Student: The target is the ribosomal silencing factor RsfS from a Myxococcales bacterium.

Target sequence: MTSPTAPTPDTTDAPNQAADDTARRTALQIVGAALDKKAVNAQIVDVRGKVDYCDYVVVMSGRSDRQVTAITKGIDRDLREKHGVRPLGVEGLAQARWVLMDFGDVIVHVFHDEVRGYYDLEALWMDAPRVPYDAAPAD

Starting minibinder sequence: DMMPYFALLAVKLIRKNGGNMEEVKEFLKKFRKKMEKIQKEIEEEYKDEDSEEARKKIMQKLFKAGHKLFEKLLEEFLEEKKKEQ

Tutor: Every structure and binding outcome here is a computational prediction, and none comes from an assay.

Student: How does the K12L variant compare with the starting design in affinity?

Tutor: It is predicted to fall far short, so the starting design remains the incumbent. Lys12, in the binder's first helix, lies against the target's Tyr53 and Ile107, forms a salt bridge with Asp102 and donates a hydrogen bond to the Gly104 backbone. With leucine, the binder cannot be placed reliably. Leucine offers a greasy surface but neither charge nor a side-chain donor, which probably explains the loss.

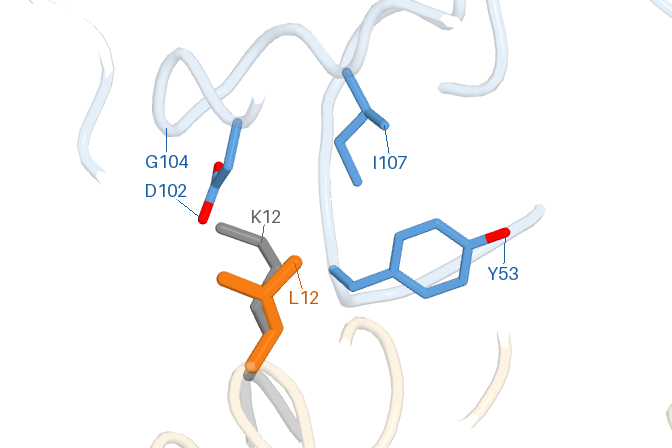
K12L laid onto the earlier design's pose near Tyr53, Asp102, Gly104 and Ile107, with the old side chain gray, the new one orange and target residues blue. Throughout, dashed lines are the polar contacts of just the one model drawn; the text follows the consensus of the predictions, so the two can differ.

Student: Do P4R, L8F and L13Q together reduce affinity?

Tutor: No, they raise the predicted affinity, and this variant becomes the incumbent. All are in the first helix. Pro4 only grazes the target, whereas Arg4 hydrogen-bonds to the backbone of the target's Trp98. Phe8 keeps leucine's contacts with Asp102 and Ile107 and extends across the target's strands to Glu91 and Leu100. Gln13 stays against Tyr53 but gives up Asp52.

Elsewhere, the binder's Lys64 reaches the target's Leu124, while the binder's Met2, Lys16 and Lys56 lose contacts. The new hydrogen bond and broad ring are both plausible contributors, but the changes come together, so none can take the credit alone.

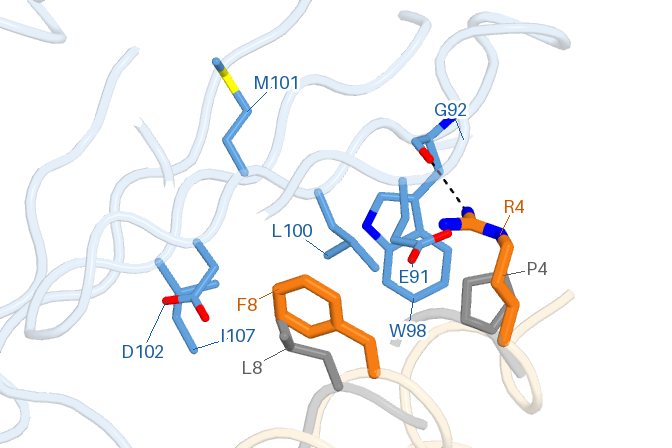
L8F and P4R with the target's Glu91, Trp98, Leu100, Asp102 and Ile107.

Student: Good or bad for binding: Y5L?

Tutor: Good, by the prediction, and Leu5 joins the incumbent. In the first helix, tyrosine and leucine both nestle against the target's Trp98, Leu100 and His109. The differences appear nearby: the binder's Phe8 leaves Ile107 and gains Gly89 and Met101, and its Gln13 hydrogen-bonds to the backbone of the target's Asp52. Perhaps the smaller hydrophobic side chain lets the helix settle more comfortably.

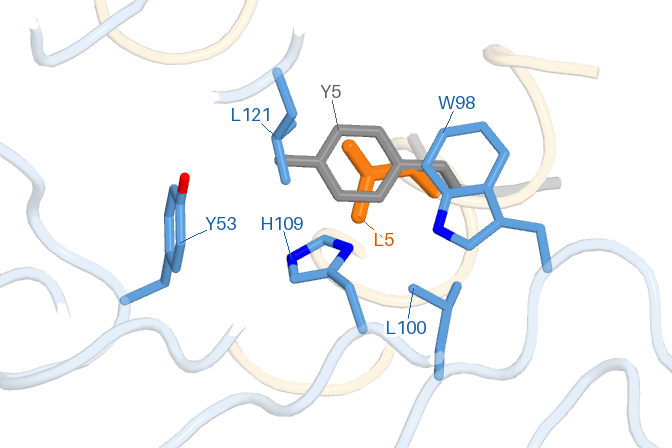
Y5L with the target's Trp98, Leu100 and His109.

Student: Would ordering H67K give me a better binder than I have now?

Tutor: No, a much worse one is expected, so His67 stays. From the binder's third helix, it hydrogen-bonds to the target's Tyr53 and rests against Leu124. The lysine variant has no dependable binding pose. A compact ring can combine hydrogen bonding with packing, and a long, flexible, charged chain probably cannot reproduce that geometry.

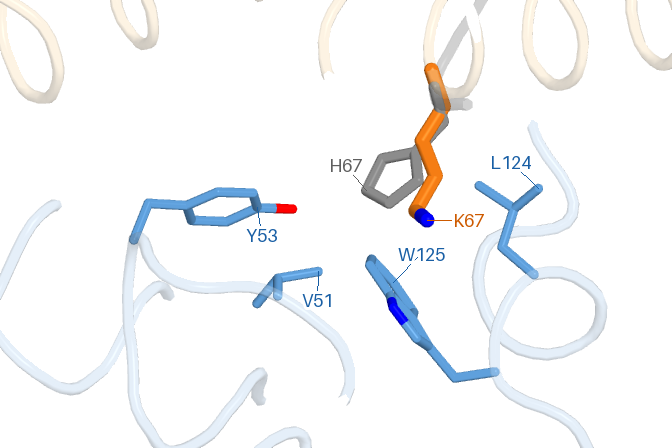
H67K with the target's Val51, Tyr53, Leu124 and Trp125.

Student: Is binding diminished in the E75K variant?

Tutor: No, modelled binding is enhanced, and the incumbent takes on Lys75. Glu75, in the third helix, puts a negative charge close to Asp52 in a target loop. Lysine lies against that aspartate instead. No salt bridge is evident, but replacing repulsion with a complementary charge is a likely reason for the gain.

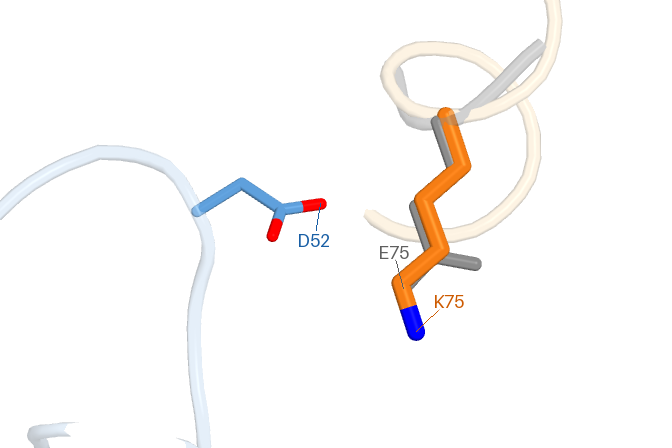
E75K with the target's Asp52.

Student: How does a variant with K56N, M59Y and F63V compare with the incumbent?

Tutor: Its predicted affinity is far lower, and none of these third-helix changes is kept. The binder's Lys56 only brushes the target's Gly117 and Tyr118, but Met59 lies against Tyr118 and Tyr119, and Phe63 against Tyr119, Leu121 and Leu124. The variant finds no convincing pose. Valine may leave this hydrophobic patch underfilled, or tyrosine may crowd it, but the effects cannot be separated.

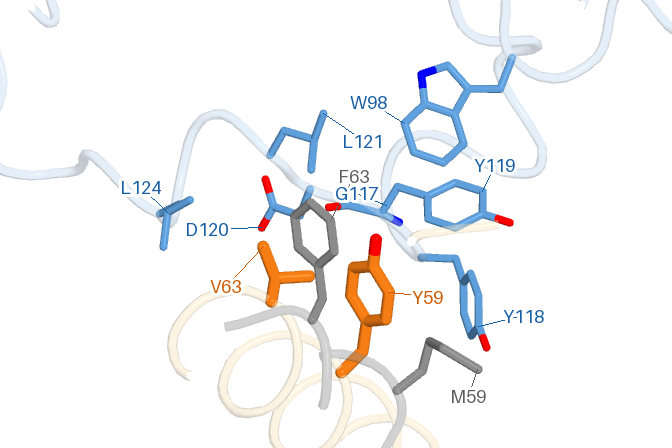
F63V and M59Y with the target's Tyr118, Tyr119, Leu121 and Leu124.

Student: Does E71L reduce affinity?

Tutor: No, it leaves predicted affinity about where it is, and the incumbent keeps Glu71. Both side chains reach from the third helix to the target's Val51 and Tyr53. Leucine removes a negative charge near Asp52, but also forfeits a hydrogen bond to that residue's backbone, and the binder's Lys75 loses its Asp52 contact. These effects may cancel.

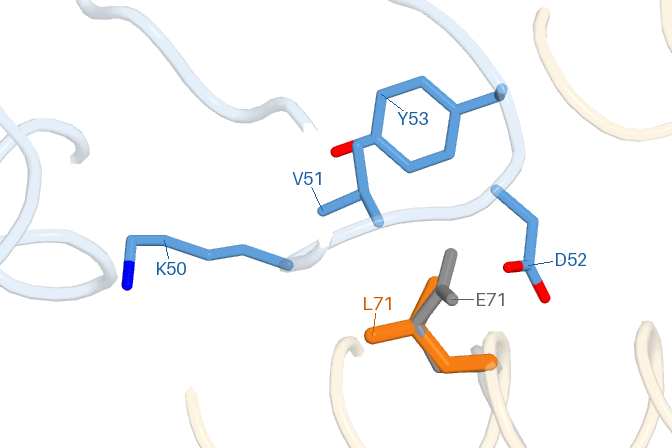
E71L with the target's Val51, Asp52 and Tyr53.

Student: Is K12V good or bad for binding?

Tutor: Very bad, as modelled, so Lys12 stays. In the incumbent it still pairs with the target's Asp102, bonds to the Gly104 backbone and touches Ile107. Valine, like leucine, leaves the binder without a trustworthy pose. Hydrophobic side chains of different sizes fare alike, which suggests that lysine's long reach and charged tip matter.

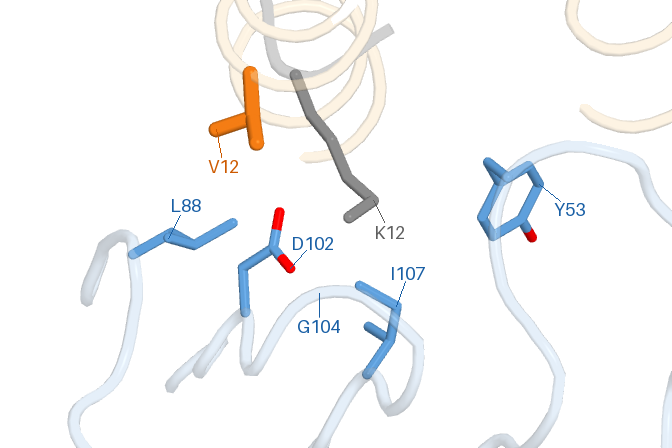
K12V with the target's Tyr53, Asp102, Gly104 and Ile107.

Student: Would I get a better binder by ordering L74V?

Tutor: No, the prediction is for a worse one, and Leu74 is retained. This third-helix leucine only skims the target's Asp52, and valine makes no lasting target contact. The binder's Leu9 also loses the target's Ile107, and its Lys75 loses Asp52. Leu74 may therefore work indirectly, holding the binder's helices in position in a way that the shorter, branched valine cannot.

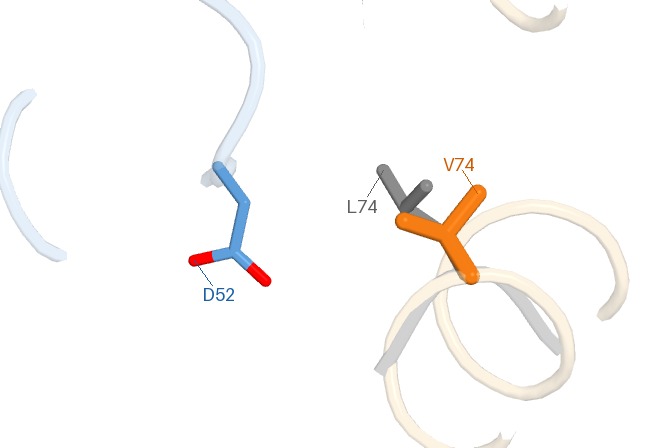
L74V with the target's Asp52.

Student: Does the K72E variant show diminished binding?

Tutor: No, computed binding is essentially undiminished, and the incumbent is unchanged. Position 72 is in the third helix, but neither lysine nor glutamate there keeps contact with the target. Unlike the charge reversal at position 75, this one has no target partner close by, which probably explains its lack of effect.

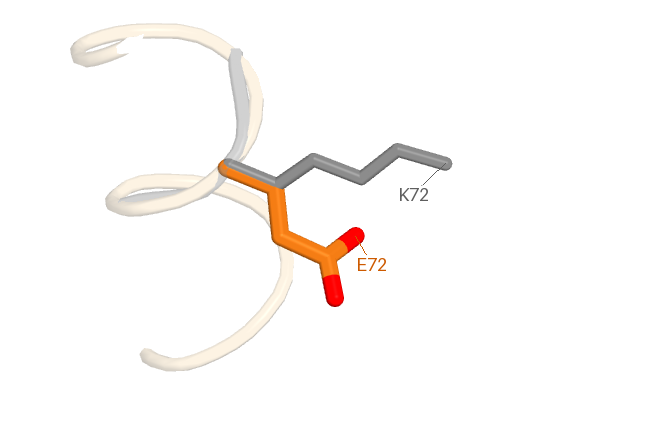
K72E, with no target residue close enough to be drawn.

Student: How does L9Q measure up to the incumbent in affinity?

Tutor: It falls far short in the prediction, so Leu9 stays. That first-helix leucine sits against the target's Tyr53 and Ile107, and with glutamine no reliable complex emerges. A polar amide is costly to bury without hydrogen-bond partners, so it is probably a poor fit between an aromatic ring and an aliphatic side chain.

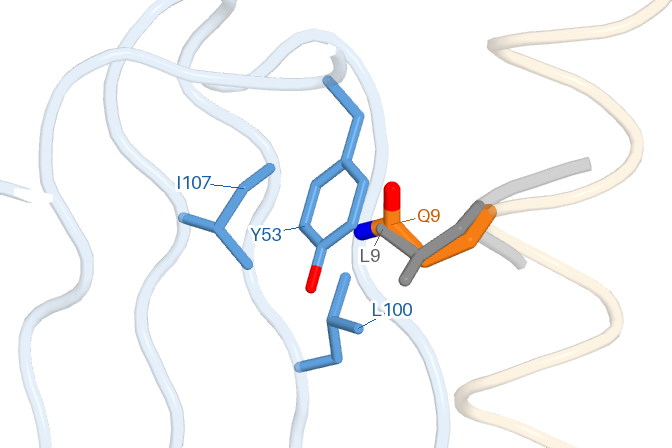
L9Q with the target's Tyr53, Leu100 and Ile107.

Student: Does combining L5I, F8V and Q60L reduce affinity?

Tutor: Yes, predicted affinity drops sharply, and the incumbent stands. In the first helix, Leu5 meets the target's Trp98, Leu100 and His109, while Phe8 spreads over Gly89, Glu91, Leu100, Met101 and Asp102. In the third, Gln60 hydrogen-bonds to the target's Gly117 backbone and touches Tyr119 and Asp120.

The variant cannot be positioned with any certainty. Isoleucine and valine branch close to the backbone and suit helices less well, valine covers much less surface than phenylalanine, and leucine cannot make glutamine's hydrogen bond. Any of these could be responsible.

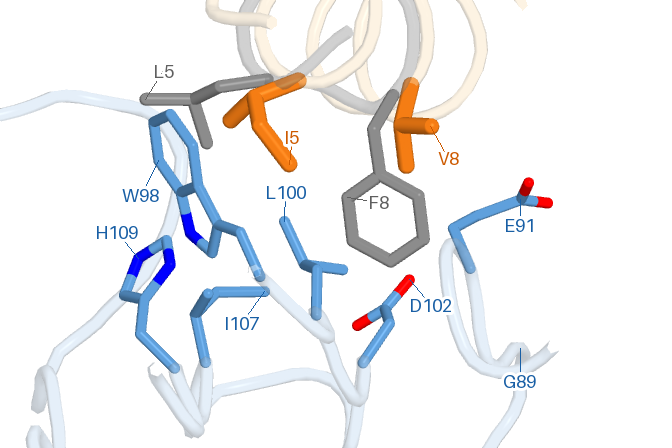
F8V and L5I with the target's Gly89, Glu91, Trp98, Leu100, Asp102 and His109.

Student: Good or bad for binding: R55Q?

Tutor: Neither, according to the prediction, and Arg55 remains. Arginine and glutamine at this third-helix position both make only glancing contact with the target's Tyr118. The positive charge seems to contribute little at this edge of the interface.

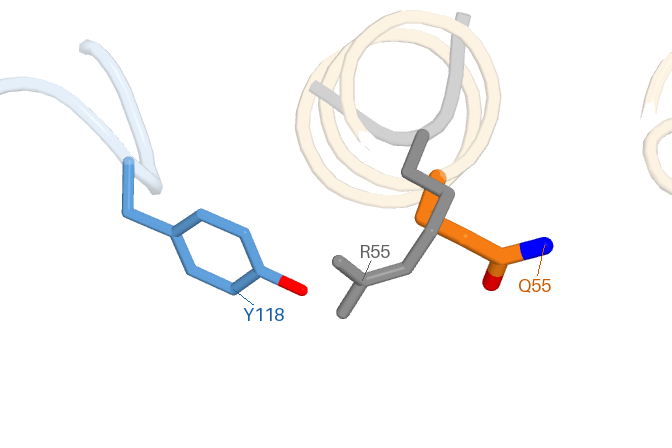
R55Q with the target's Tyr118.

Student: Would ordering L74H get me a better binder?

Tutor: No, it is expected to be far worse, so Leu74 stays. Histidine gives up leucine's faint contact with the target's Asp52, and other contacts go too: the binder's Leu5 loses His109, its Leu9 loses Ile107, and its Gln60 loses the hydrogen bond to Gly117. As with valine, the losses extend beyond the changed site, suggesting that leucine's shape and hydrophobicity help align both binding helices.

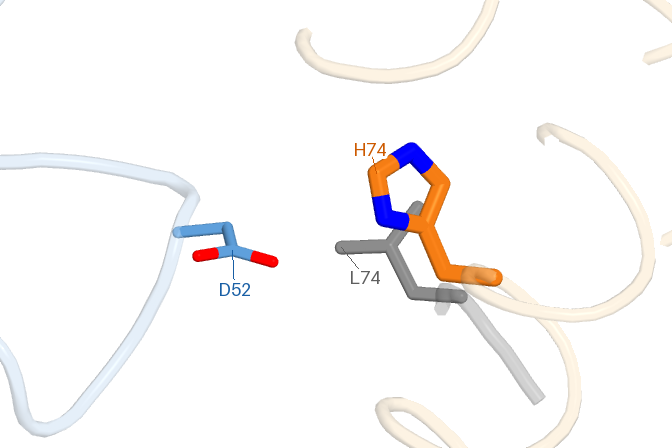
L74H with the target's Asp52.

Student: Is binding diminished with F63Y?

Tutor: Yes, greatly diminished in the prediction, and Phe63 is kept. Phenylalanine touches the target's Tyr119, Leu121 and Leu124, whereas tyrosine holds only Leu121. The binder's Leu5, Leu9 and Glu71 also lose the target's His109, Ile107 and Tyr53, respectively. The only addition is a hydroxyl, so this hydrophobic site probably lacks either the room or a partner for it.

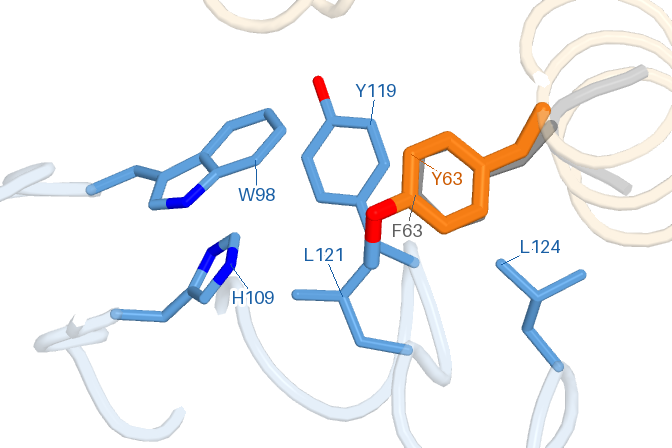
F63Y with the target's Trp98, His109, Tyr119, Leu121 and Leu124.

Student: How does R55K compare with the incumbent?

Tutor: It matches it closely in predicted affinity, and the change is not adopted. Lysine, like arginine and glutamine, just grazes the target's Tyr118. Keeping or removing the charge makes little difference, as fits a peripheral position.

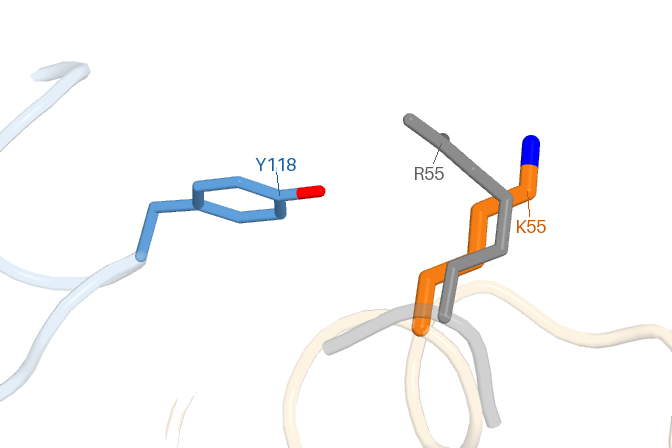
R55K with the target's Tyr118.

Student: Do D1T, M59L and F63Y together reduce affinity?

Tutor: Yes, modelled affinity is greatly reduced, and the incumbent holds. At the binder's N-terminus, threonine brushes the target's Trp98 and Tyr119 just as aspartate does. Leu59 preserves methionine's contacts with Tyr118 and Tyr119. Tyr63 touches Leu121 and Leu124 but loses Tyr119, and the binder's Leu5 and Leu9 again lose His109 and Ile107, while its Gln60 loses the bond to Gly117.

F63Y alone already causes a large predicted loss, making it the likeliest cause. The other changes do not rescue it, and their separate effects are unknown.

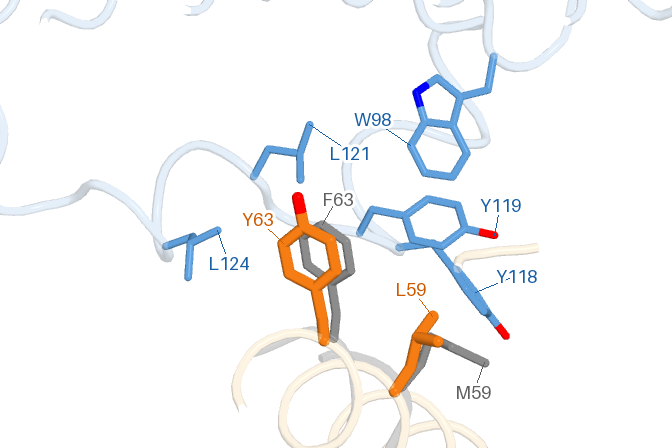
F63Y and M59L with the target's Tyr118, Tyr119, Leu121 and Leu124.

Student: Which design is best overall?

Tutor: The incumbent, carrying P4R, Y5L, L8F, L13Q and E75K. It is predicted to bind far better than the starting design, with a confidently modelled interface.

Final sequence: DMMRLFAFLAVKQIRKNGGNMEEVKEFLKKFRKKMEKIQKEIEEEYKDEDSEEARKKIMQKLFKAGHKLFEKLLKEFLEEKKKEQ

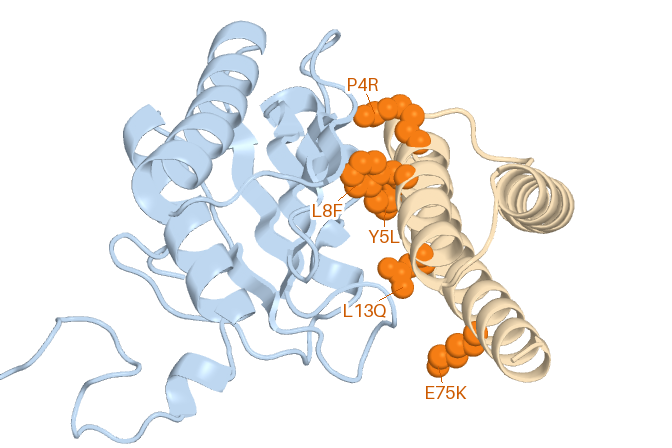
The whole final complex, with the target pale blue, the binder pale orange and side chains that differ from the start as orange spheres.

Student: What does this target want from a binder?

Tutor: The predictions favor hydrophobic packing from two helices, with well-placed polar contacts around it. On the binder's first helix, they favor leucine at 5 against the target's Trp98, Leu100 and His109, leucine at 9 against Tyr53 and Ile107, and lysine at 12 for Asp102 and the Gly104 backbone. Arg4, Phe8 and Gln13 are favored as a group.

On the third helix, they favor phenylalanine at 63 against the target's Tyr119, Leu121 and Leu124, histidine at 67 for Tyr53, and lysine over glutamate at 75 beside Asp52. Leu74 appears to support the interface indirectly. Met59 and Gln60 contact the target's Gly117 to Asp120 stretch, though neither is changed alone. Binder positions 55, 71 and 72 tolerate the substitutions tried.

The predictions argue against glutamine at 9, a hydrophobic replacement for Lys12, an added hydroxyl at 63, lysine at 67, and valine or histidine at 74, even though that position hardly meets the target.